# Designing a minibinder against a DUF29 protein

The target is a DUF29 domain-containing protein from a Geminicoccaceae bacterium.

Target sequence: MATDMQRLYDEDFYAWTQAQARELRRFAEARPNLPLDLPHLALEIRDLGKEQRNAVRSLVRHILVHLLLLRFSPATEPRRGWQAEVAAARADAADRLTATLQRGLQRELPKLYTQARSLTRLRLEDHGEPTDLPEDCPFRLARVLDESWYPDHEAMLRR

Starting binder: GKDDDDDDEELEKLLKILIILSKKIFERYKRDKKKDDKTREKLLEIFYQILEFLDEVSKNVKFKDEVKEYKEIIREFLKSVKQ

In silico complex, binder last:
């Protein structure tokens, strides 16, 4: 048990924070008269993991926005900049990802895509470009995080 | 009721959790470039609560030496966070 928790800290900090918070709540339920606010401590530990999770979510949303621009915007001049944004965000996400966070991203991808779609439509509108973007995410998560892949523009794919 | 060995095992587990937790949140605090007052106040509150709990546990002779070591570690963290 203690060895498993130490391995978890090293391999998956997010999962570790969730497991620690559960243990503290278990102690709080079993020992309600302890002179220690275990429920509050459990929340503080969960917040540490939440910060990492929120950073990863923000990076994936940022990647999605720029993948949509690469696929659907007719603009050519900014494409190298968009590719650079994707590359940087993918590297930052890789530094923060754990197995637990990746499973969470898989479940949340539709919501993150909906948010990215809305942001991208605003940018397309600002430049007078067509705002028709797929209602459902056209990219699998594995592609979103693939450092070696970028989408071709939609017009190129039709050729 | 009468299972003092089980209670001592549970208390030992909690002590191990608290000291490991304290070390890890302190490590994260030291590495974080953004050290705002809100975070400092939270850490002070957490560490003072743990110290108070350790004082109570030190009354149990079984844990006196272990708790003394943990209190020294927590006091060092507090000193660093107050700066």
């Amino acid at each position: 048990m203690a060895t498993d928790m130490q391995r978890l800290y090293d391999e998956d900090f997010y999962a570790w924070t969730q497991a620690q918070a559960r243990e503290l709540r278990r102690f709080a339920e079993a020992r309600p008269n302890l002179p220690l606010d275990l429920p509050h401590l459990a929340l503080e530990i969960r917040d540490l993991g939440k910060e990492q999770r929120n950073a990863v979510r923000s990076l994936v949303r940022h990647i999605l926005v720029h993948l949509l621009l690469l696929r659907f915007s007719p603009a050519t001049e900014p494409r190298r900049g968009w590719q650079a944004e994707v590359a940087a965000a993918r590297a930052d996400a890789a530094d923060r990802l754990t197995a637990t966070l990746q499973r969470g991203l898989q479940r949340e991808l539709p919501k993150l895509y909906t948010q990215a779609r809305s942001l991208t439509r605003l940018r397309l509108e600002d430049h007078g470009e067509p705002t028709d973007l797929p209602e459902d995410c056209p990219f699998r998560l594995a592609r979103v995080l693939d450092e070696s892949w970028y989408p071709d523009h939609e017009a190129m794919l039709r050729r | 009721g009468k299972d003092d060995d089980d209670d001592d095992e549970e208390l030992e587990k909690l002590l191990k959790i608290l000291i490991i937790l304290s070390k890890k949140i302190f490590e994260r605090y030291k590495r974080d470039k953004k050290k705002d007052d809100k975070t400092r106040e939270k850490l002070l509150e957490i560490f003072y609560q743990i110290l108070e709990f350790l004082d109570e546990v030190s009354k149990n002779v079984k844990f006196k030496d272990e708790v003394k070591e943990y209190k020294e570690i927590i006091r060092e963290f507090l000193k660093s966070v107050k700066q």

All structures and mutation effects here come from comparing predicted interfaces, not from measurement.

## The first helix and adjoining loop

Q: Binder Ile17 packs against target Phe27, and Arg28 against target Phe13. What follows from changing isoleucine 17 to valine and arginine 28 to phenylalanine?

A: The calculation favors the pair, making this the reference, the design that later rounds build on until another beats it. Val17 still meets target Phe27, while Phe28 contacts target Phe13 and Gln52 and forms a backbone hydrogen bond with Tyr9. A ring plausibly suits these aromatic neighbors, though neither mutation is tested alone.

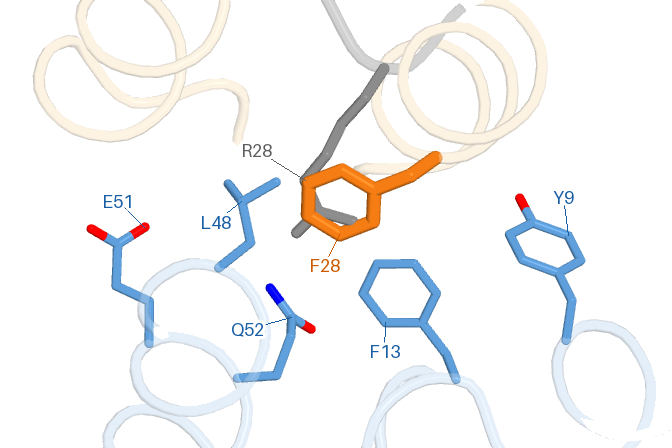
Arginine 28 to phenylalanine near target Tyr9, Phe13 and Gln52, with the old side chain gray, the new one orange and target residues blue. Here and below, any dashes link polar atoms that lie close in one sampled model; the description keeps to bonds found in a majority of the models.

Q: Binder Arg31 has no stable partner, and Asp32 forms a salt bridge with target Arg96. What about arginine 31 to histidine with aspartate 32 to proline?

A: By the model, binding becomes far less likely, and no reliable complex emerges. Proline may force the loop into an unsuitable shape, but histidine could also contribute.

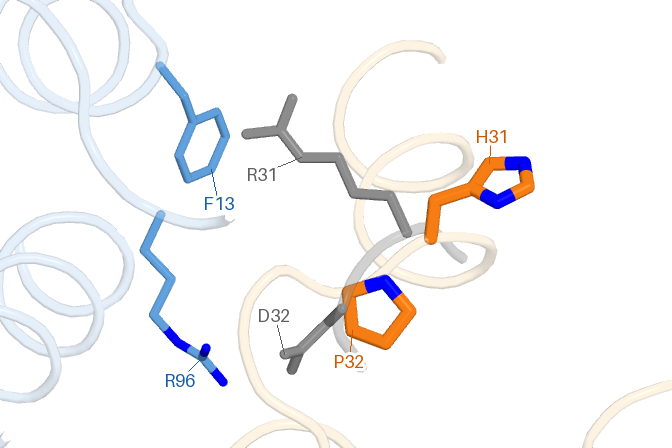
Arginine 31 to histidine and aspartate 32 to proline, near target Phe13 and Arg96.

## Contacts across the binder

Q: How do glutamate 27 to aspartate, lysine 33 to alanine, glutamate 45 to serine and lysine 71 to alanine fare together? Binder Glu27 grazes target Tyr9, Lys33 pairs with target Asp95, Glu45 hydrogen-bonds to target His40 near like-charged Glu44, and Lys71 has no stable partner.

A: They underperform in silico. The bonds to target Asp95 and His40 disappear, as does packing on Pro35, Leu36 and Leu48. These losses probably outweigh any relief of charge repulsion.

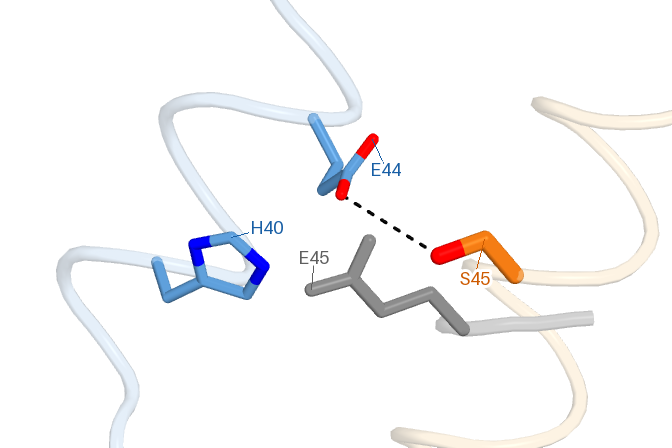
Glutamate 45 to serine, beside target His40 and Glu44.

Q: On the second helix, binder Phe53 rests on target Pro35 and Leu36. What does phenylalanine 53 to asparagine do?

A: It is predicted to be very harmful, leaving no dependable placement for the binder. A small polar amide presumably cannot cover this nonpolar loop patch.

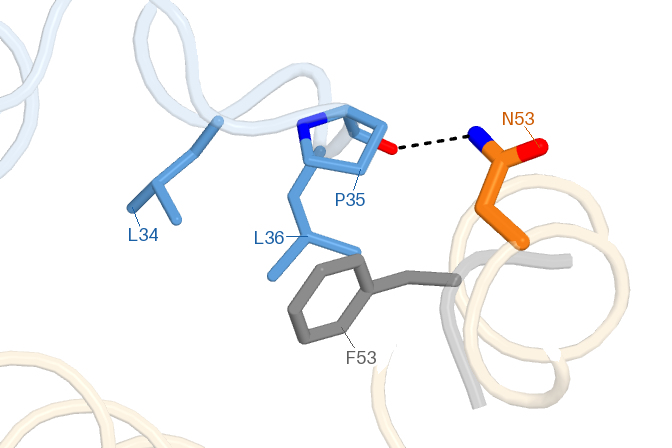
Phenylalanine 53 to asparagine, by target Leu34, Pro35 and Leu36.

Q: Binder Glu10 lies against target Arg31. What happens with glutamate 10 to asparagine?

A: The calculation disfavors it. Asn10 keeps the contact and adds a hydrogen bond. Elsewhere, contacts form with target His40, Leu41 and Arg96, while some with Pro35 and Leu36 lapse. This mixture offers no clear explanation.

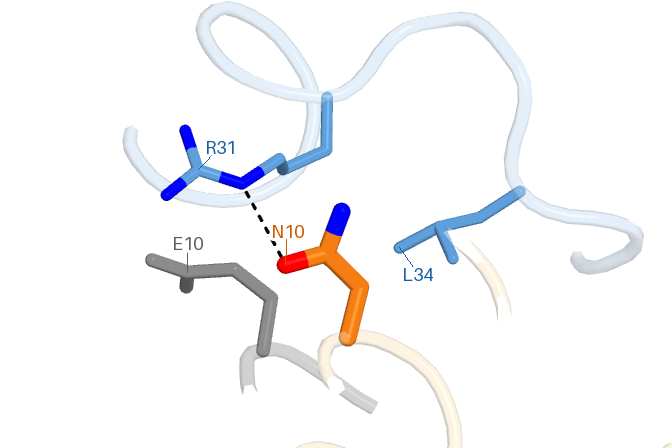
Glutamate 10 to asparagine, near target Arg31 and Leu34.

## Along the first helix

Q: Binder Ile25 touches target Ile45 and Leu48. How does isoleucine 25 to leucine compare?

A: It outperforms the reference in silico and replaces it. Leu25 keeps target Ile45 and trades Leu48 for Trp16. Shedding isoleucine's branch next to the backbone may suit the helix.

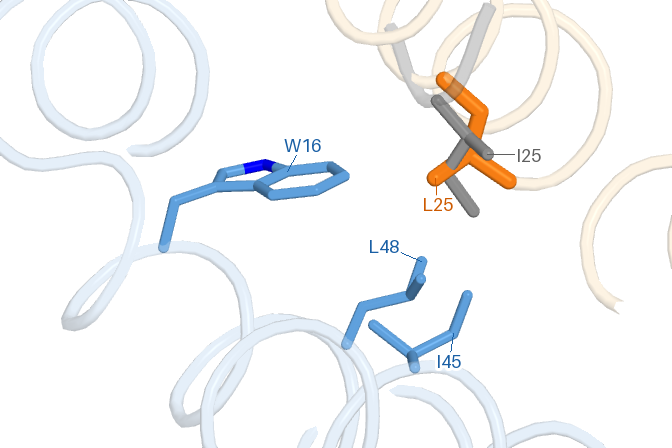
Isoleucine 25 to leucine, among target Trp16, Ile45 and Leu48.

Q: What about leucine 11 to isoleucine, leucine 14 to arginine, lysine 34 to glutamate and glutamate 56 to arginine? Binder Leu11 lacks a stable partner, Leu14 packs against target Phe27 and Leu38, Lys34 brushes target Arg96, and Glu56 meets target Pro35.

A: The set is strongly disfavored by the calculation, with no trustworthy complex. Putting charged Arg14 into a hydrophobic contact is the likeliest cause, though it is not isolated.

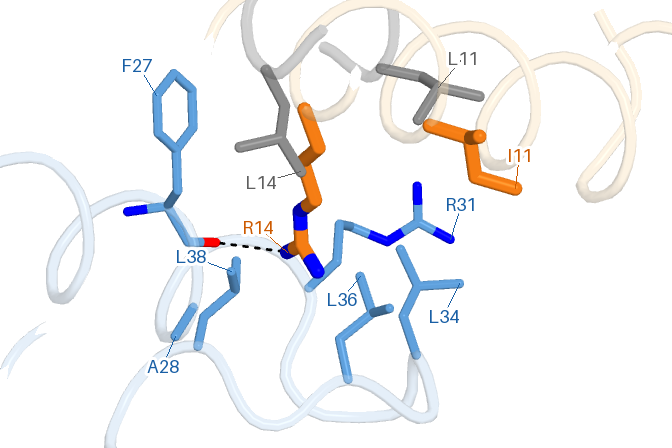
Leucine 14 to arginine and leucine 11 to isoleucine, near target Phe27, Leu36 and Leu38.

Q: Binder Val17 contacts target Phe27, and Leu21 contacts target Trp16, Gln20 and Ile45. What comes of valine 17 to phenylalanine plus leucine 21 to methionine?

A: This design is more likely to bind, by the model, and becomes the reference. Phe17 spans target Gln20, Glu23, Leu24 and Phe27, while Met21 adds target Leu24. Broader coverage probably outweighs the loss of Lys24's hydrogen bond to target Gln6 and Leu25's contact with target Ile45.

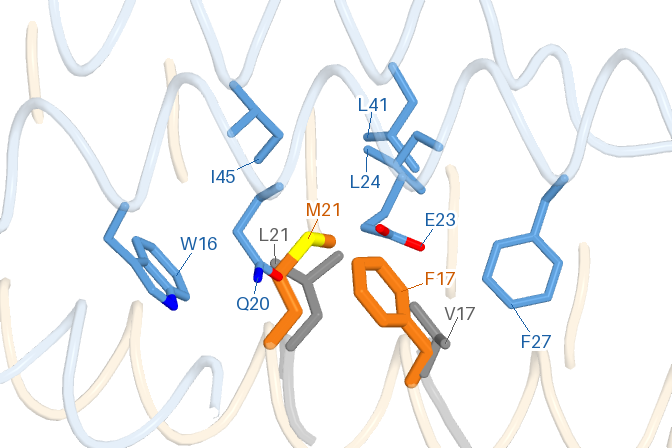
Valine 17 to phenylalanine and leucine 21 to methionine, facing target Trp16, Gln20, Leu24 and Phe27.

Q: Binder Lys24 lies along target Gln6, Tyr9 and Trp16, with a backbone hydrogen bond to Tyr9. What does lysine 24 to asparagine change?

A: It is predicted to be helpful and is carried forward. Asn24 keeps its hold on target Tyr9 and Trp16 and hydrogen-bonds to Gln6, suggesting that a short amide fits here. Binder Glu10 and Met21 each give up some packing.

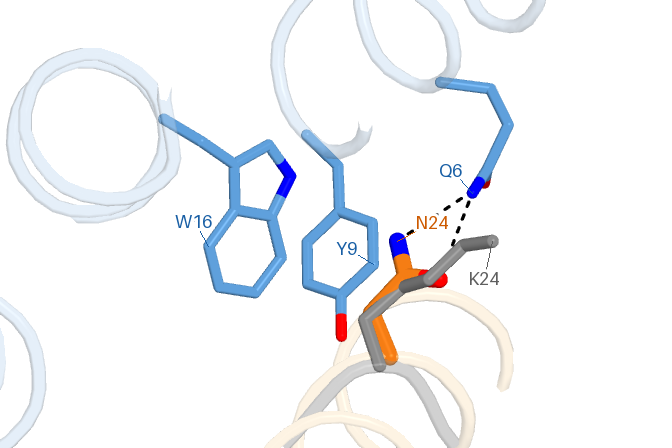
Lysine 24 to asparagine, beside target Gln6, Tyr9 and Trp16.

Q: Binder Lys2 and Asp32 now lack stable partners, Glu10 skims target Phe27 and Ala30, and Glu27 skims target Tyr9. What about lysine 2 to serine, glutamate 10 to phenylalanine, glutamate 27 to aspartate and aspartate 32 to arginine?

A: The calculation favors the combination, which becomes the reference. Phe10 covers target Phe27, Ala30, Arg31 and Leu34, and Asp27 hydrogen-bonds to target Tyr9. Arg32 bonds with target Gln52 and takes over Lys33's salt bridge to target Asp95, despite nearby positive Arg96. Ser2 stays uninvolved. Both the packing and the polar bonds may contribute.

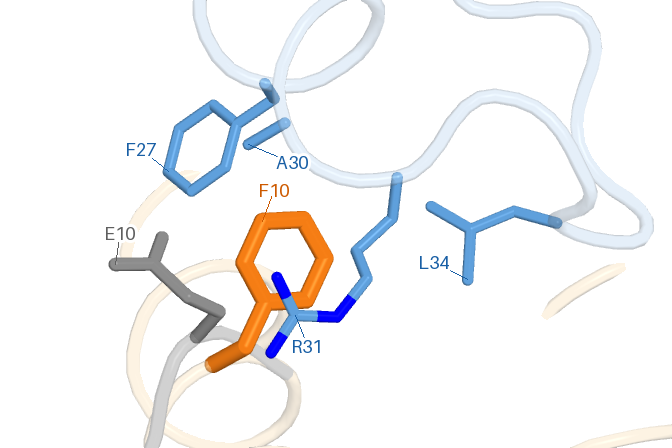
Glutamate 10 to phenylalanine, against target Phe27, Ala30, Arg31 and Leu34.

## The aromatic contacts and their neighbors

Q: Binder Phe10 holds the patch just described, Phe28 meets target Tyr9, Phe13 and Gln52, Ile46 meets target Leu41, Glu44 and Ile45, and Phe53 meets target Pro35 and Leu36. What follows from phenylalanine 10 to valine, phenylalanine 28 to leucine, isoleucine 46 to phenylalanine and phenylalanine 53 to leucine?

A: The design underperforms badly in silico. Val10 loses target Ala30 and Leu34, Leu28 packs only on target Phe13, Phe46 keeps only target Leu41, and Leu53 swaps target Pro35 for Leu41. Shape apparently matters as well as hydrophobicity, though no single mutation can be blamed.

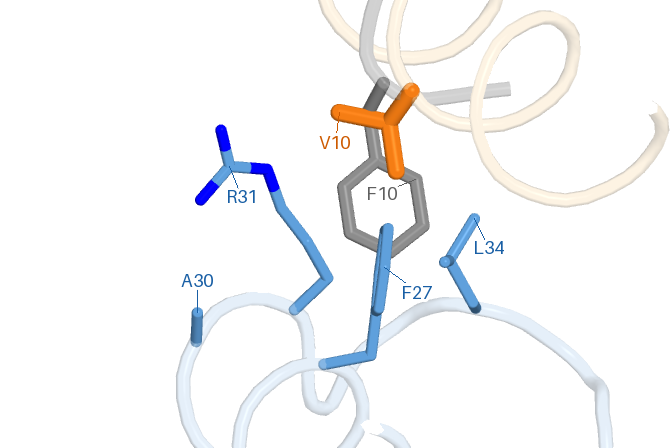
Phenylalanine 10 to valine, near target Phe27, Ala30, Arg31 and Leu34.

Q: With binder Phe28 against target Tyr9, Phe13 and Gln52, how does phenylalanine 28 to methionine alone fare?

A: Binding is less likely, by the model. Met28 loses target Gln52, and binder Arg32 loses its salt bridge to target Asp95. A rigid ring may fill this site better and steady the adjoining loop.

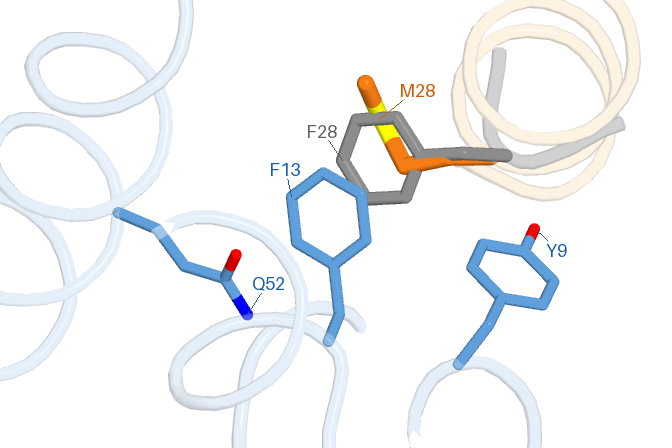
Phenylalanine 28 to methionine, by target Tyr9, Phe13 and Gln52.

Q: Binder Ile20 grazes target Gln6, and Leu25 leans on target Trp16. What about isoleucine 20 to leucine with leucine 25 to alanine?

A: The pair is predicted to be harmless but no improvement, so the reference stays. Leu20 has no stable partner and Ala25 only brushes target Trp16 and Leu48, which binder Leu43 now contacts. Bulk at position 25 seems dispensable.

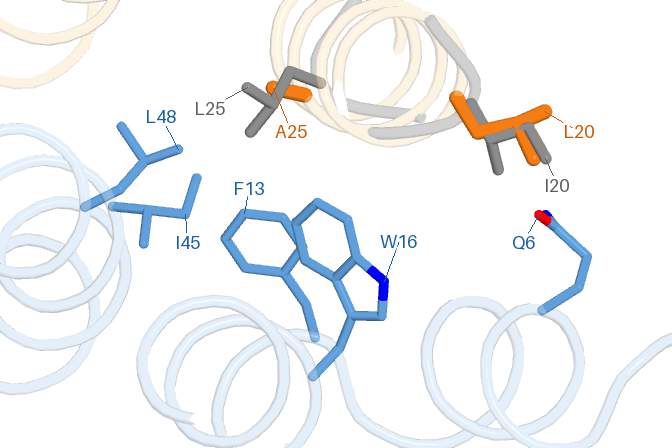
Isoleucine 20 to leucine and leucine 25 to alanine, near target Gln6, Trp16 and Leu48.

Q: Binder Asn24 hydrogen-bonds to target Gln6 beside Tyr9 and Trp16, while Phe53 covers target Pro35 and Leu36. What happens with asparagine 24 to tyrosine and phenylalanine 53 to tryptophan?

A: The calculation disfavors them. Tyr24 reaches target Met5 but drops the Gln6 hydrogen bond. Trp53 keeps its partners, yet binder Leu18 and Glu56 lose hold of that same loop. Either the missing bond or crowding could be responsible.

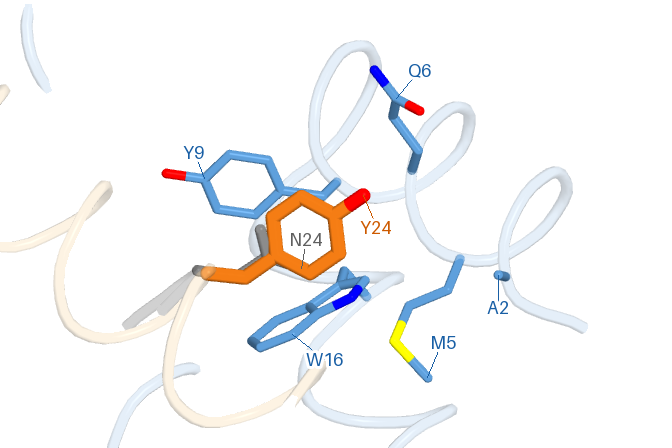
Asparagine 24 to tyrosine, among target Met5, Gln6, Tyr9 and Trp16.

Q: Binder Leu25 touches target Trp16, and Phe28 touches target Tyr9, Phe13 and Gln52. What about leucine 25 to phenylalanine with phenylalanine 28 to tyrosine?

A: They tie with the reference in silico and are not kept. Phe25 adds target Phe13, Thr17, Ile45 and Leu48. Tyr28 hydrogen-bonds to target Gln52, but binder Arg32 stops doing so, and Leu18 leaves target Leu36. Gains and losses may cancel.

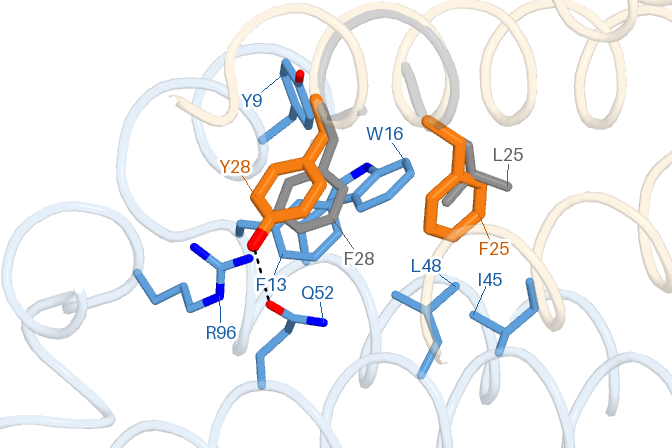
Leucine 25 to phenylalanine and phenylalanine 28 to tyrosine, near target Phe13, Trp16, Leu48 and Gln52.

## Around target Leu48 and Ile45

Q: Binder Thr39 lightly touches target Leu48 and Gln52. What does threonine 39 to valine do?

A: The calculation is indifferent, and the reference stands. Val39 packs against target Leu48, perhaps offset by binder Lys38 losing target Glu51.

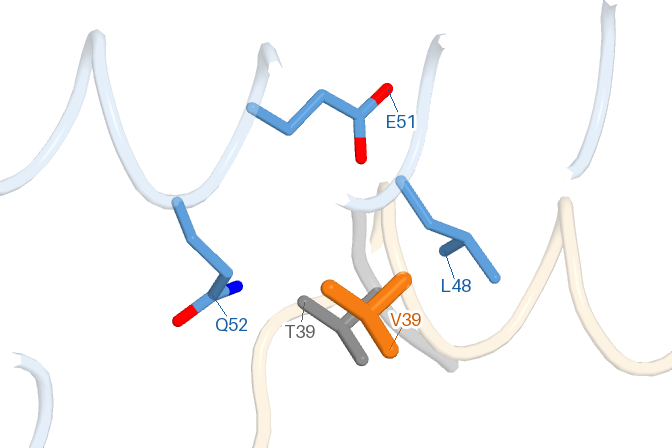
Threonine 39 to valine, by target Leu48, Glu51 and Gln52.

Q: Binder Met21 sits against target Trp16, Gln20 and Ile45. What about methionine 21 to leucine?

A: It is predicted to be neutral, so Met21 stays. Leucine keeps the same partners, suggesting that Phe17 supplied the earlier paired gain.

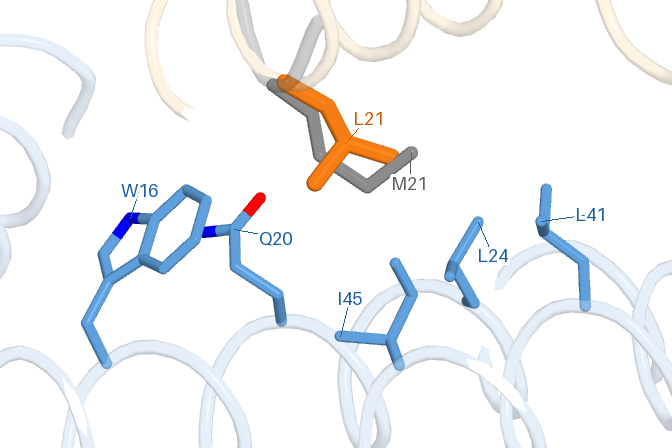
Methionine 21 to leucine, among target Trp16, Gln20 and Ile45.

## What the target wants

The best design comes from round ten, which introduces Ser2, Phe10, Asp27 and Arg32. By the model, it is far more likely to bind than the start, and its interface is confidently predicted.

Final binder: GSDDDDDDEFLEKLLKFLIIMSKNLFDFYKRRKKKDDKTREKLLEIFYQILEFLDEVSKNVKFKDEVKEYKEIIREFLKSVKQ

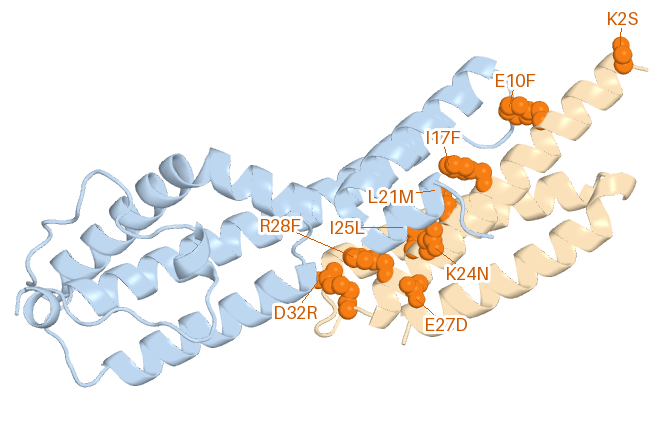
The final complex, with the target pale blue, the binder pale orange and side chains that differ from the start as orange spheres.

The predictions favor a hydrophobic stripe on the binder's first helix: Phe10, Leu14 and Phe17 around target Phe27, methionine or leucine at 21 against target Trp16 and Ile45, and an aromatic ring at 28 beside target Tyr9 and Phe13. On the second helix, they favor keeping Phe53 on target Pro35 and Leu36, and probably Ile46 near target Leu41.

Polar partners in the favored design include Asn24 for target Gln6, Asp27 for target Tyr9 and Arg32 for target Gln52 and Asp95. Binder positions 25 and 39 appear tolerant, although leucine is preferred to isoleucine at 25.

The calculations argue against asparagine at 10 or 53 and methionine at 28. On evidence from combined mutations only, they also discourage a charge at 14, proline at 32, and larger rings at 24 and 53.